Point mutations in a minibinder against cysteine methyltransferase

Target, cysteine methyltransferase: MIDKQRIYEILSQIPRGRVTTYKEVARLAGTRGYQAVGQIISANPNAPEVPCHRVVRSDGSLGGYAESAGGIPRKIELLTLEGVRVDAGKIADFERVRWHAG

Starting minibinder: MSELFREENFTPERIARMSLAELREFFEQFRAFGRRNGLLEAANDAQHFLDVADDLDDPKDRRFEARVIARAARRYKREARRRAA

The two are predicted to dock like this:
């Protein structure tokens, strides 16, 4: 069983101006349930204070963002405010911006 | 590209053999299916699978998720048939 609180704690560790991936969040949570992790992230009741907008796909493309929270345009806006450039739906300079928890 | 989101492919074995490109197409068709049938949970599940599709290159992760994908696909097809009746 995936602990939702653990997922939100992991999200809170992602630094402003950095991004990580659904796979990395799942790895830190100790699960192979990548899709379930995505569901928990999208259901984040404390966006953007718990920074779910900082989680993207492994190829650097944005993935989804809850329509009720403003959808992909809002995700781009939040990332841009943090200095993360998004080009054609992908994180520019993705490998430099990418965060790996130690 | 033939339609991949069909019941003959709703087994872990068939899904695990799909290329990553085929898997993305499968999930896109899955999402379209959910939207067409007013099954918002199905469309959301498909979107979450799309968000992680490129990470399913490890055979262990692929086999794990293939079982989850197969079960979800079968469930939503049954649900759509119930709504049509």
């Amino acid at each position: 069983m995936i602990d939702k609180q653990r997922i939100y704690e992991i999200l809170s560790q992602i630094p402003r101006g950095r991004v990580t991936t659904y796979k990395e969040v799942a790895r830190l949570a100790g699960t192979r349930g990548y899709q379930a992790v995505g569901q928990i992230i999208s259901a984040n009741p404390n966006a953007p204070e718990v920074p779910c907008h900082r989680v993207v796909r492994s190829d650097g493309s944005l993935g989804g963002y809850a329509e009720s929270a403003g959808g992909i345009p809002r995700k781009i806006e939040l990332l841009t405010l943090e200095g993360v450039r998004v080009d054609a739906g992908k994180i520019a300079d993705f490998e430099r911006v990418r965060w790996h928890a130690g | 590209m033939s339609e991949l989101f069909r019941e003959e492919n709703f087994t872990p074995e068939r899904i695990a053999r799909m290329s990553l490109a085929e898997l993305r197409e499968f999930f896109e068709q899955f999402r379209a299916f959910g939207r067409r049938n007013g099954l918002l949970e199905a469309a959301n599940d498909a979107q979450h699978f799309l968000d992680v599709a490129d990470d399913l290159d490890d055979p262990k992760d692929r086999r794990f998720e293939a079982r989850v994908i197969a079960r979800a696909a079968r469930r939503y097809k049954r649900e759509a048939r119930r709504r049509a009746a």

All structures and binding effects described here are computed, and none has been measured.

1. What happens when the binder takes D51S and K60D together? Result: The mutant is predicted to bind more weakly, so the starting design remains the incumbent, the best so far. Binder D51, in helix 3, rests against target Y22 and G63, while K60, in helix 4, lies against target R32. The mutant cannot be placed reliably on the target, and neither mutation can be blamed alone.

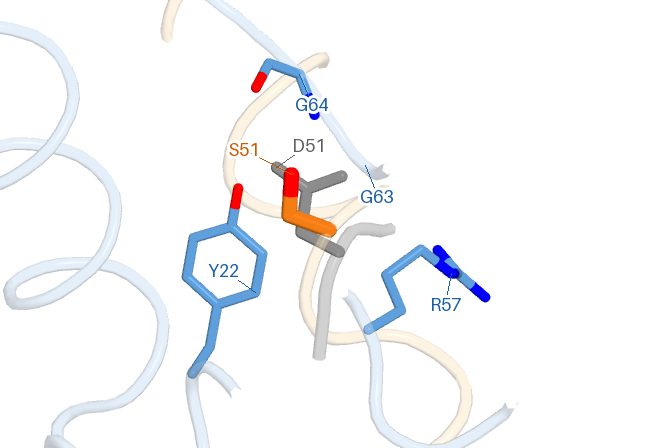
D51S beside target Y22, R57, G63 and G64, with the old side chain gray, the new one orange and target residues blue. Here and below, any dashes link polar atoms that lie close in one sampled model; some don't hold up in repeat predictions, and the text doesn't count them.

2. What does F64Y do by adding a hydroxyl to a ring in helix 4? Result: It is predicted to strengthen binding, and the mutant becomes the incumbent. Both rings lie against target loop residues R32 and G33. Elsewhere, binder V52 reaches target Q35, while target R57 loses its salt bridge to binder D54 and gains a like-charged neighbor, binder R24. These mixed changes do not clearly explain the gain.

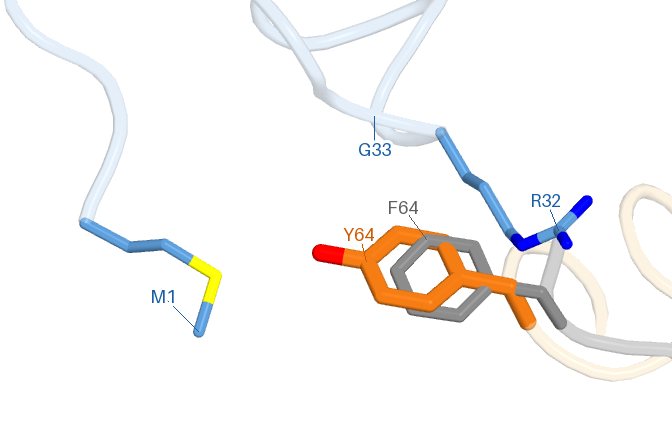
F64Y beside target R32 and G33.

3. How does reversing a charge with K60E affect the design? Result: The mutation is predicted to be deleterious. Glutamate keeps the contact with target R32 and removes the pairing of positive charges, which looks favorable on paper. Binder V52 loses touch with target Q35, but the local contacts leave the decline unexplained.

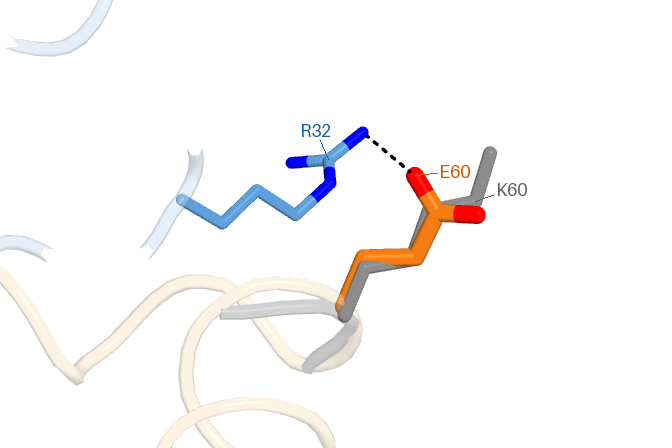
K60E beside target R32.

4. What follows from H48R in helix 3? Result: Weaker binding is predicted. Histidine sits against Q35, G38 and Q39 on a target helix and hydrogen bonds to target S42. Arginine keeps all but the Q39 contact, and target Q35 loses a backbone hydrogen bond with binder D45 and its contact with binder V52. The long, charged side chain may fit this surface less snugly.

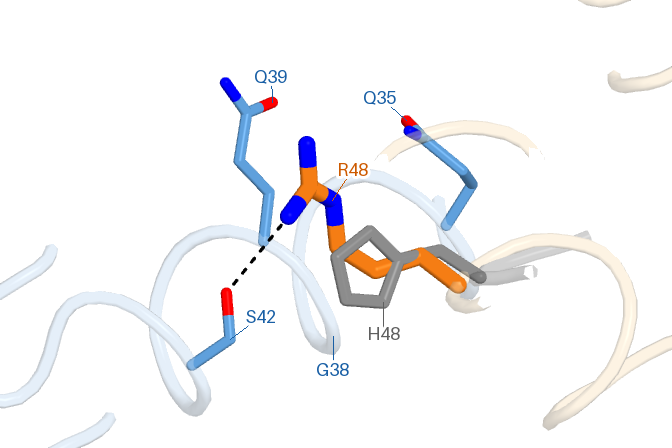
H48R beside target Q35, G38, Q39 and S42.

5. What if E65N puts a shorter, neutral side chain in helix 4? Result: This is predicted to weaken binding. Glutamate hydrogen bonds to the backbone of target Y34, whereas asparagine bonds to that of target R32. Binder D45 and V52 again lose contacts with target Q35. Which stretch of backbone is engaged may matter more than simply having a bond.

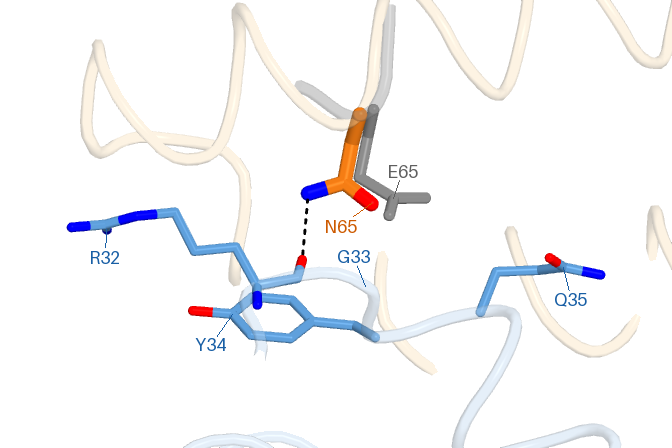
E65N beside target R32, G33, Y34 and Q35.

6. How does the same position respond to an aromatic ring, E65W? Result: The mutant is predicted to bind much more weakly. No dependable bound arrangement emerges, so its contacts are unknown. Tryptophan's side chain cannot accept a hydrogen bond from the target Y34 backbone as glutamate can, and its bulk may add to the problem.

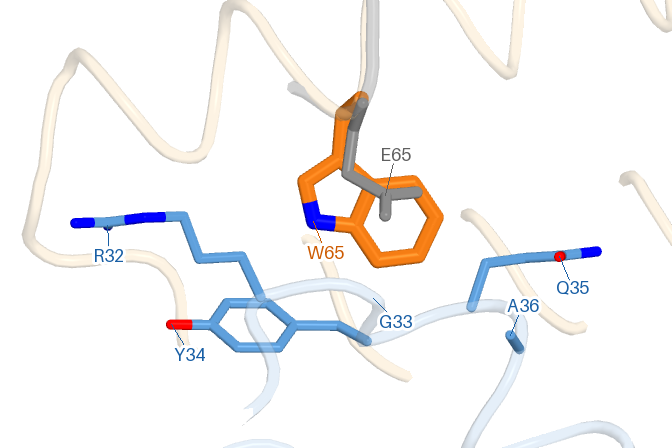
E65W laid onto the earlier design's pose, beside target R32 through A36.

7. What comes of trimming a lysine to a methyl group with K60A? Result: The change is predicted to be about neutral, and the incumbent keeps K60. Alanine only grazes target R32, giving up most of the packing along with the charge repulsion. The two effects may cancel, or both may be small.

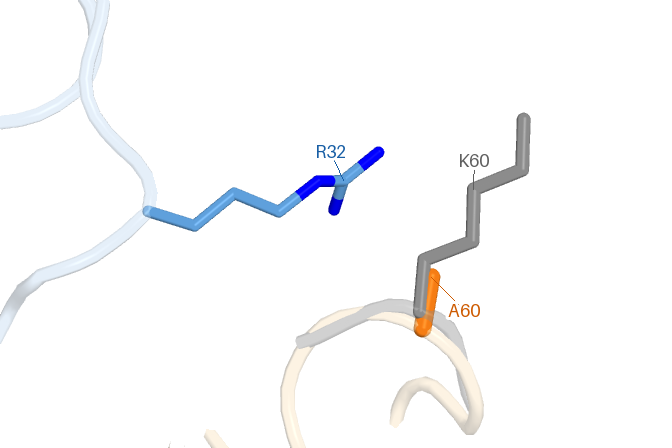
K60A beside target R32.

8. How do H48I and D61Q fare as a pair? Result: Together they are predicted to be beneficial, and both join F64Y in the incumbent. Isoleucine covers target Q35, G38 and Q39 without histidine's bond to target S42. Glutamine gives up aspartate's salt bridge to target R32 and hydrogen bond to target Y34, but touches both residues and bonds to the R32 backbone. Binder D51 gains a bond to the target G64 backbone, and binder R24 and K60 no longer sit close to target arginines. Nonpolar packing and backbone bonds may suit this surface, though neither mutation can be credited alone.

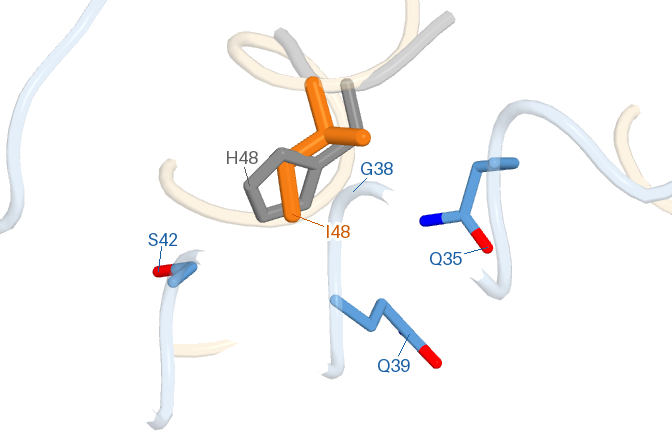
H48I beside target Q35, G38, Q39 and S42.

9. What is the effect of L50D, which adds an acid to helix 3? Result: It is predicted to weaken binding greatly. Leucine hardly meets target R57, whereas aspartate forms a salt bridge with it, and binder D57 gains another with target K23. However, binder Y64 leaves target R32 and G33, and binder E65 loses its bond to the target Q35 backbone. The new ion pairs seem poor compensation for helix 4's loosened hold.

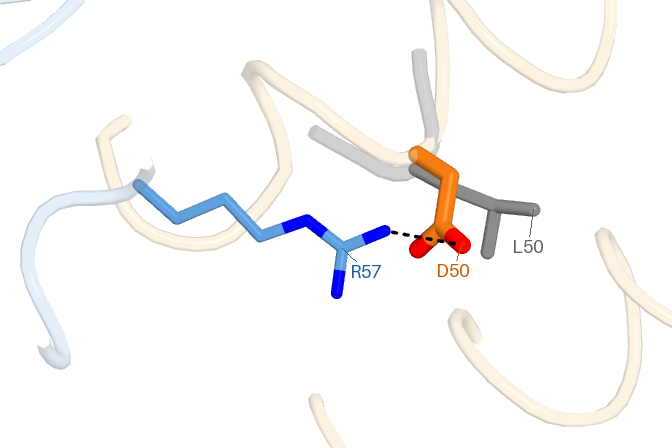
L50D beside target R57.

10. What about changing two neighbors, with L50Q and D51E? Result: Much weaker binding is predicted. Glutamine, like leucine, only brushes target R57. E51 keeps aspartate's packing and its bond to the target G64 backbone and adds a bond to target Y22, but the salt bridge with target R57 passes to binder D54. These modest shifts do not explain so large a loss.

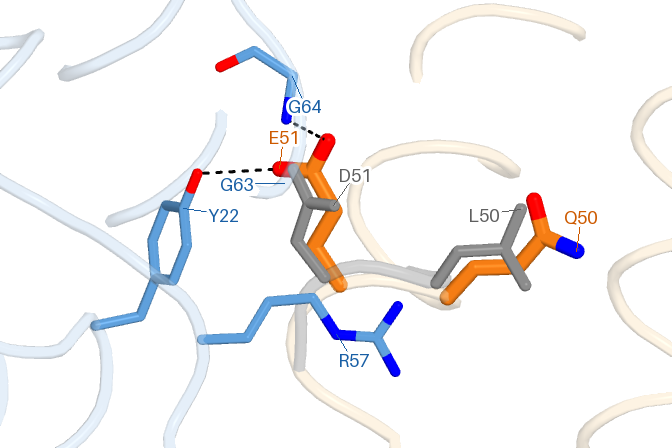
L50Q and D51E beside target Y22, R57, G63 and G64.

11. What happens when E65Q keeps the side chain's length and removes its charge? Result: The mutation is predicted to be strongly deleterious. In this incumbent, glutamate bonds to the backbone of target Q35, while glutamine merely skims target R32 through Q35. A target helix begins here, and exposed backbone NH groups at a helix start generally favor a negative partner, which may be why the amide falls short.

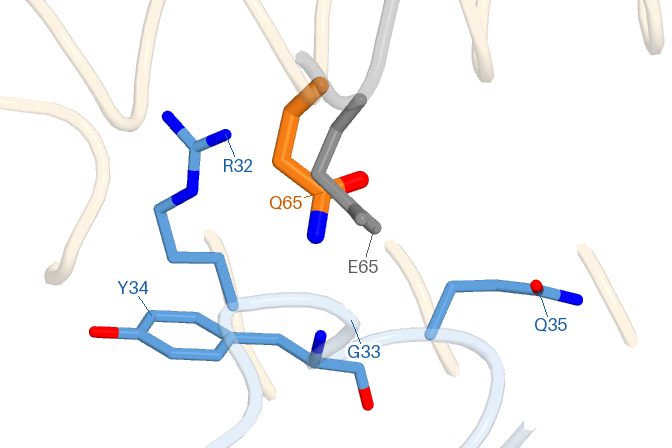
E65Q beside target R32, G33, Y34 and Q35.

12. How does helix 4 respond to Q61T with E65M? Result: This mutant is predicted to bind far more weakly, and its placement on the target is uncertain. The original residues bond to the backbone at target R32 and Q35, respectively. Threonine has less reach than glutamine and methionine has no carboxylate, so either mutation could contribute.

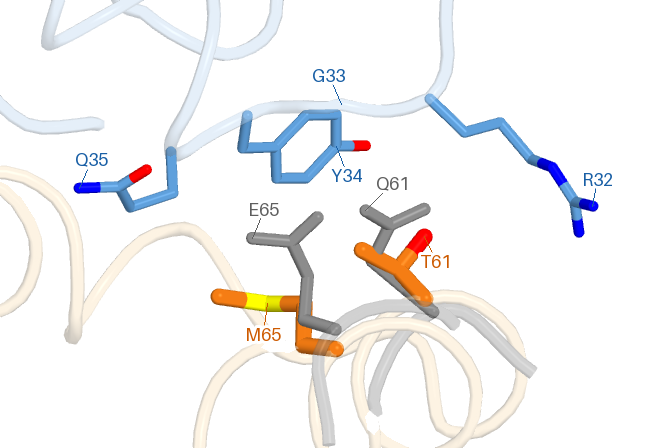
Q61T and E65M laid onto the earlier design's pose, beside target R32 through Q35.

13. What does a small hydroxyl side chain do in E65T? Result: It is predicted to weaken binding sharply. The bond to the target Q35 backbone disappears, and threonine finds no lasting contact, probably because it is short and uncharged. Binder D45 also loses its bond to target Q39, and binder Y64 comes away from target R32.

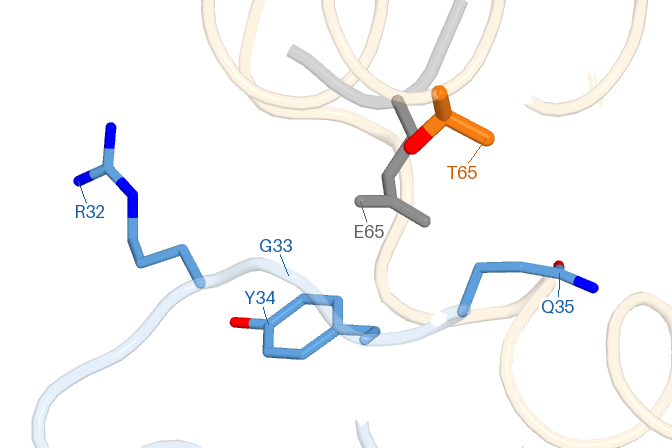
E65T beside target R32, G33, Y34 and Q35.

14. What if L50W enlarges one side chain while Q61S shrinks another? Result: The pair is predicted to be highly deleterious. W50 gains packing and a backbone hydrogen bond with target R57, but S61 loses the bond to target R32 and scarcely reaches it or target Y34. Although salt bridges form elsewhere, binder D51 loses its own with target R57, and binder Y64 leaves target R32 and G33. As with L50D, closer contact at position 50 accompanies losses in helix 4, though here the cause cannot be isolated.

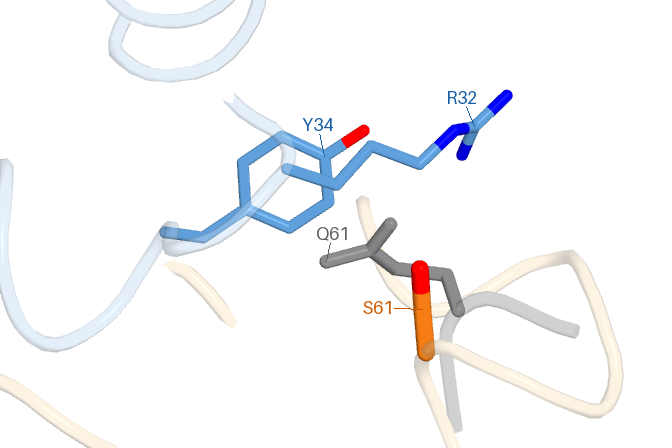
Q61S beside target R32 and Y34.

15. What does one extra carbon do in V52I? Result: The mutant is predicted to bind more tightly and becomes the incumbent. Valine, in helix 3, nestles against target Y22 and Y34. Isoleucine keeps both contacts and extends to target Q35, so it probably fills the space beside these rings more completely.

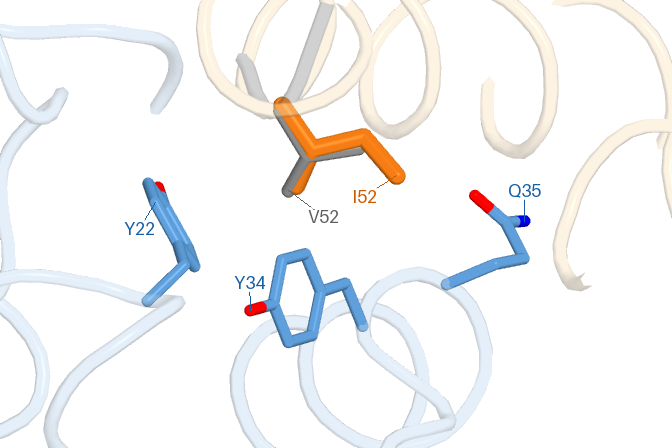
V52I beside target Y22, Y34 and Q35.

16. How do two acids in helix 4, Q61D and Y64E, affect the design? Result: They are predicted to weaken binding substantially. D61 trades glutamine's backbone bond for a salt bridge with target R32 and a hydrogen bond to target Y34. E64 makes only glancing contact with R32, where tyrosine covered both it and target G33. Losing the ring is a plausible cause, but Y64E is not tested alone.

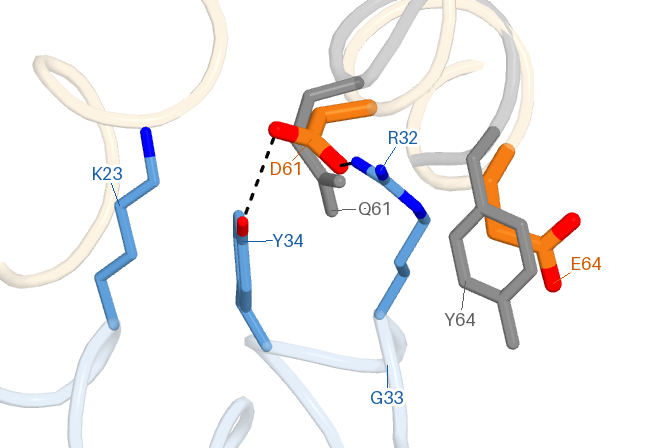
Q61D and Y64E beside target K23, R32, G33 and Y34.

17. What follows when D55A removes a carboxylate from helix 3? Result: Binding is predicted to be much weaker. Aspartate lies against target K23 and Y34 and hydrogen bonds to target S58. Alanine keeps only the Y34 contact, and binder I52 slips from target Q35. The acid seems well suited to a site offering both a hydroxyl donor and a nearby lysine.

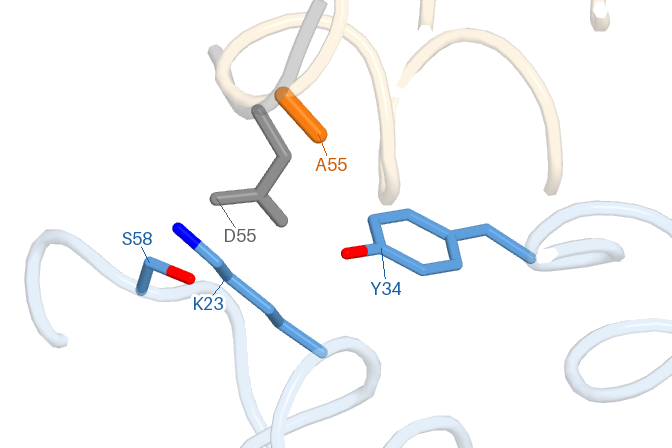
D55A beside target K23, Y34 and S58.

The best design overall is mutant 15, which carries H48I, V52I, D61Q and F64Y and is predicted to bind far more tightly than the start, with a confidently modelled interface.

Its sequence: MSELFREENFTPERIARMSLAELREFFEQFRAFGRRNGLLEAANDAQIFLDIADDLDDPKQRRYEARVIARAARRYKREARRRAA

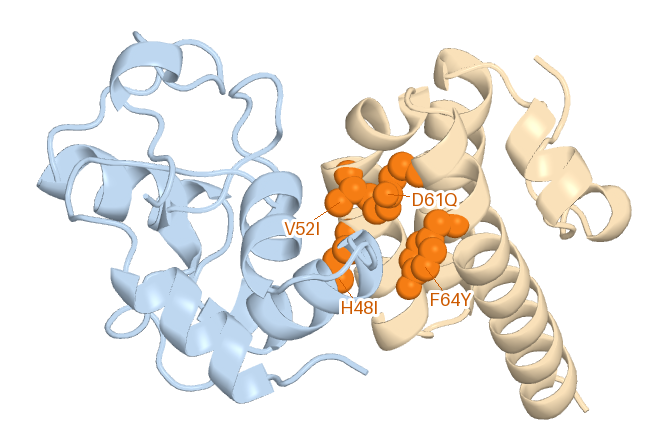
The final complex, with the target pale blue, the binder pale orange and the side chains that differ from the start as orange spheres.

Along binder helix 3, the predictions favor nonpolar packing flanked by polar contacts. I48 and F49 lie on the target helix around Q35, and isoleucine is preferred to valine at position 52, beside target Y22 and Y34. Around them, keep binder D55 for its bond to target S58, and probably D51 for target Y22, R57 and G64. Binder N44 and D45 add hydrogen bonds to the target helix, although they, like F49, are not varied here.

In helix 4, the predictions favor a hold on target R32 through Q35. Glutamate at binder position 65 bonds to the backbone there and outperforms every replacement tried. Tyrosine is preferred at 64, and glutamine at 61 is favored in combination with I48. The same predictions argue against arginine at 48, an acid at 60 and replacing L50. Above all, they discourage adding acids merely because a target arginine is near, since a new salt bridge can come at the expense of ring packing and backbone hydrogen bonds.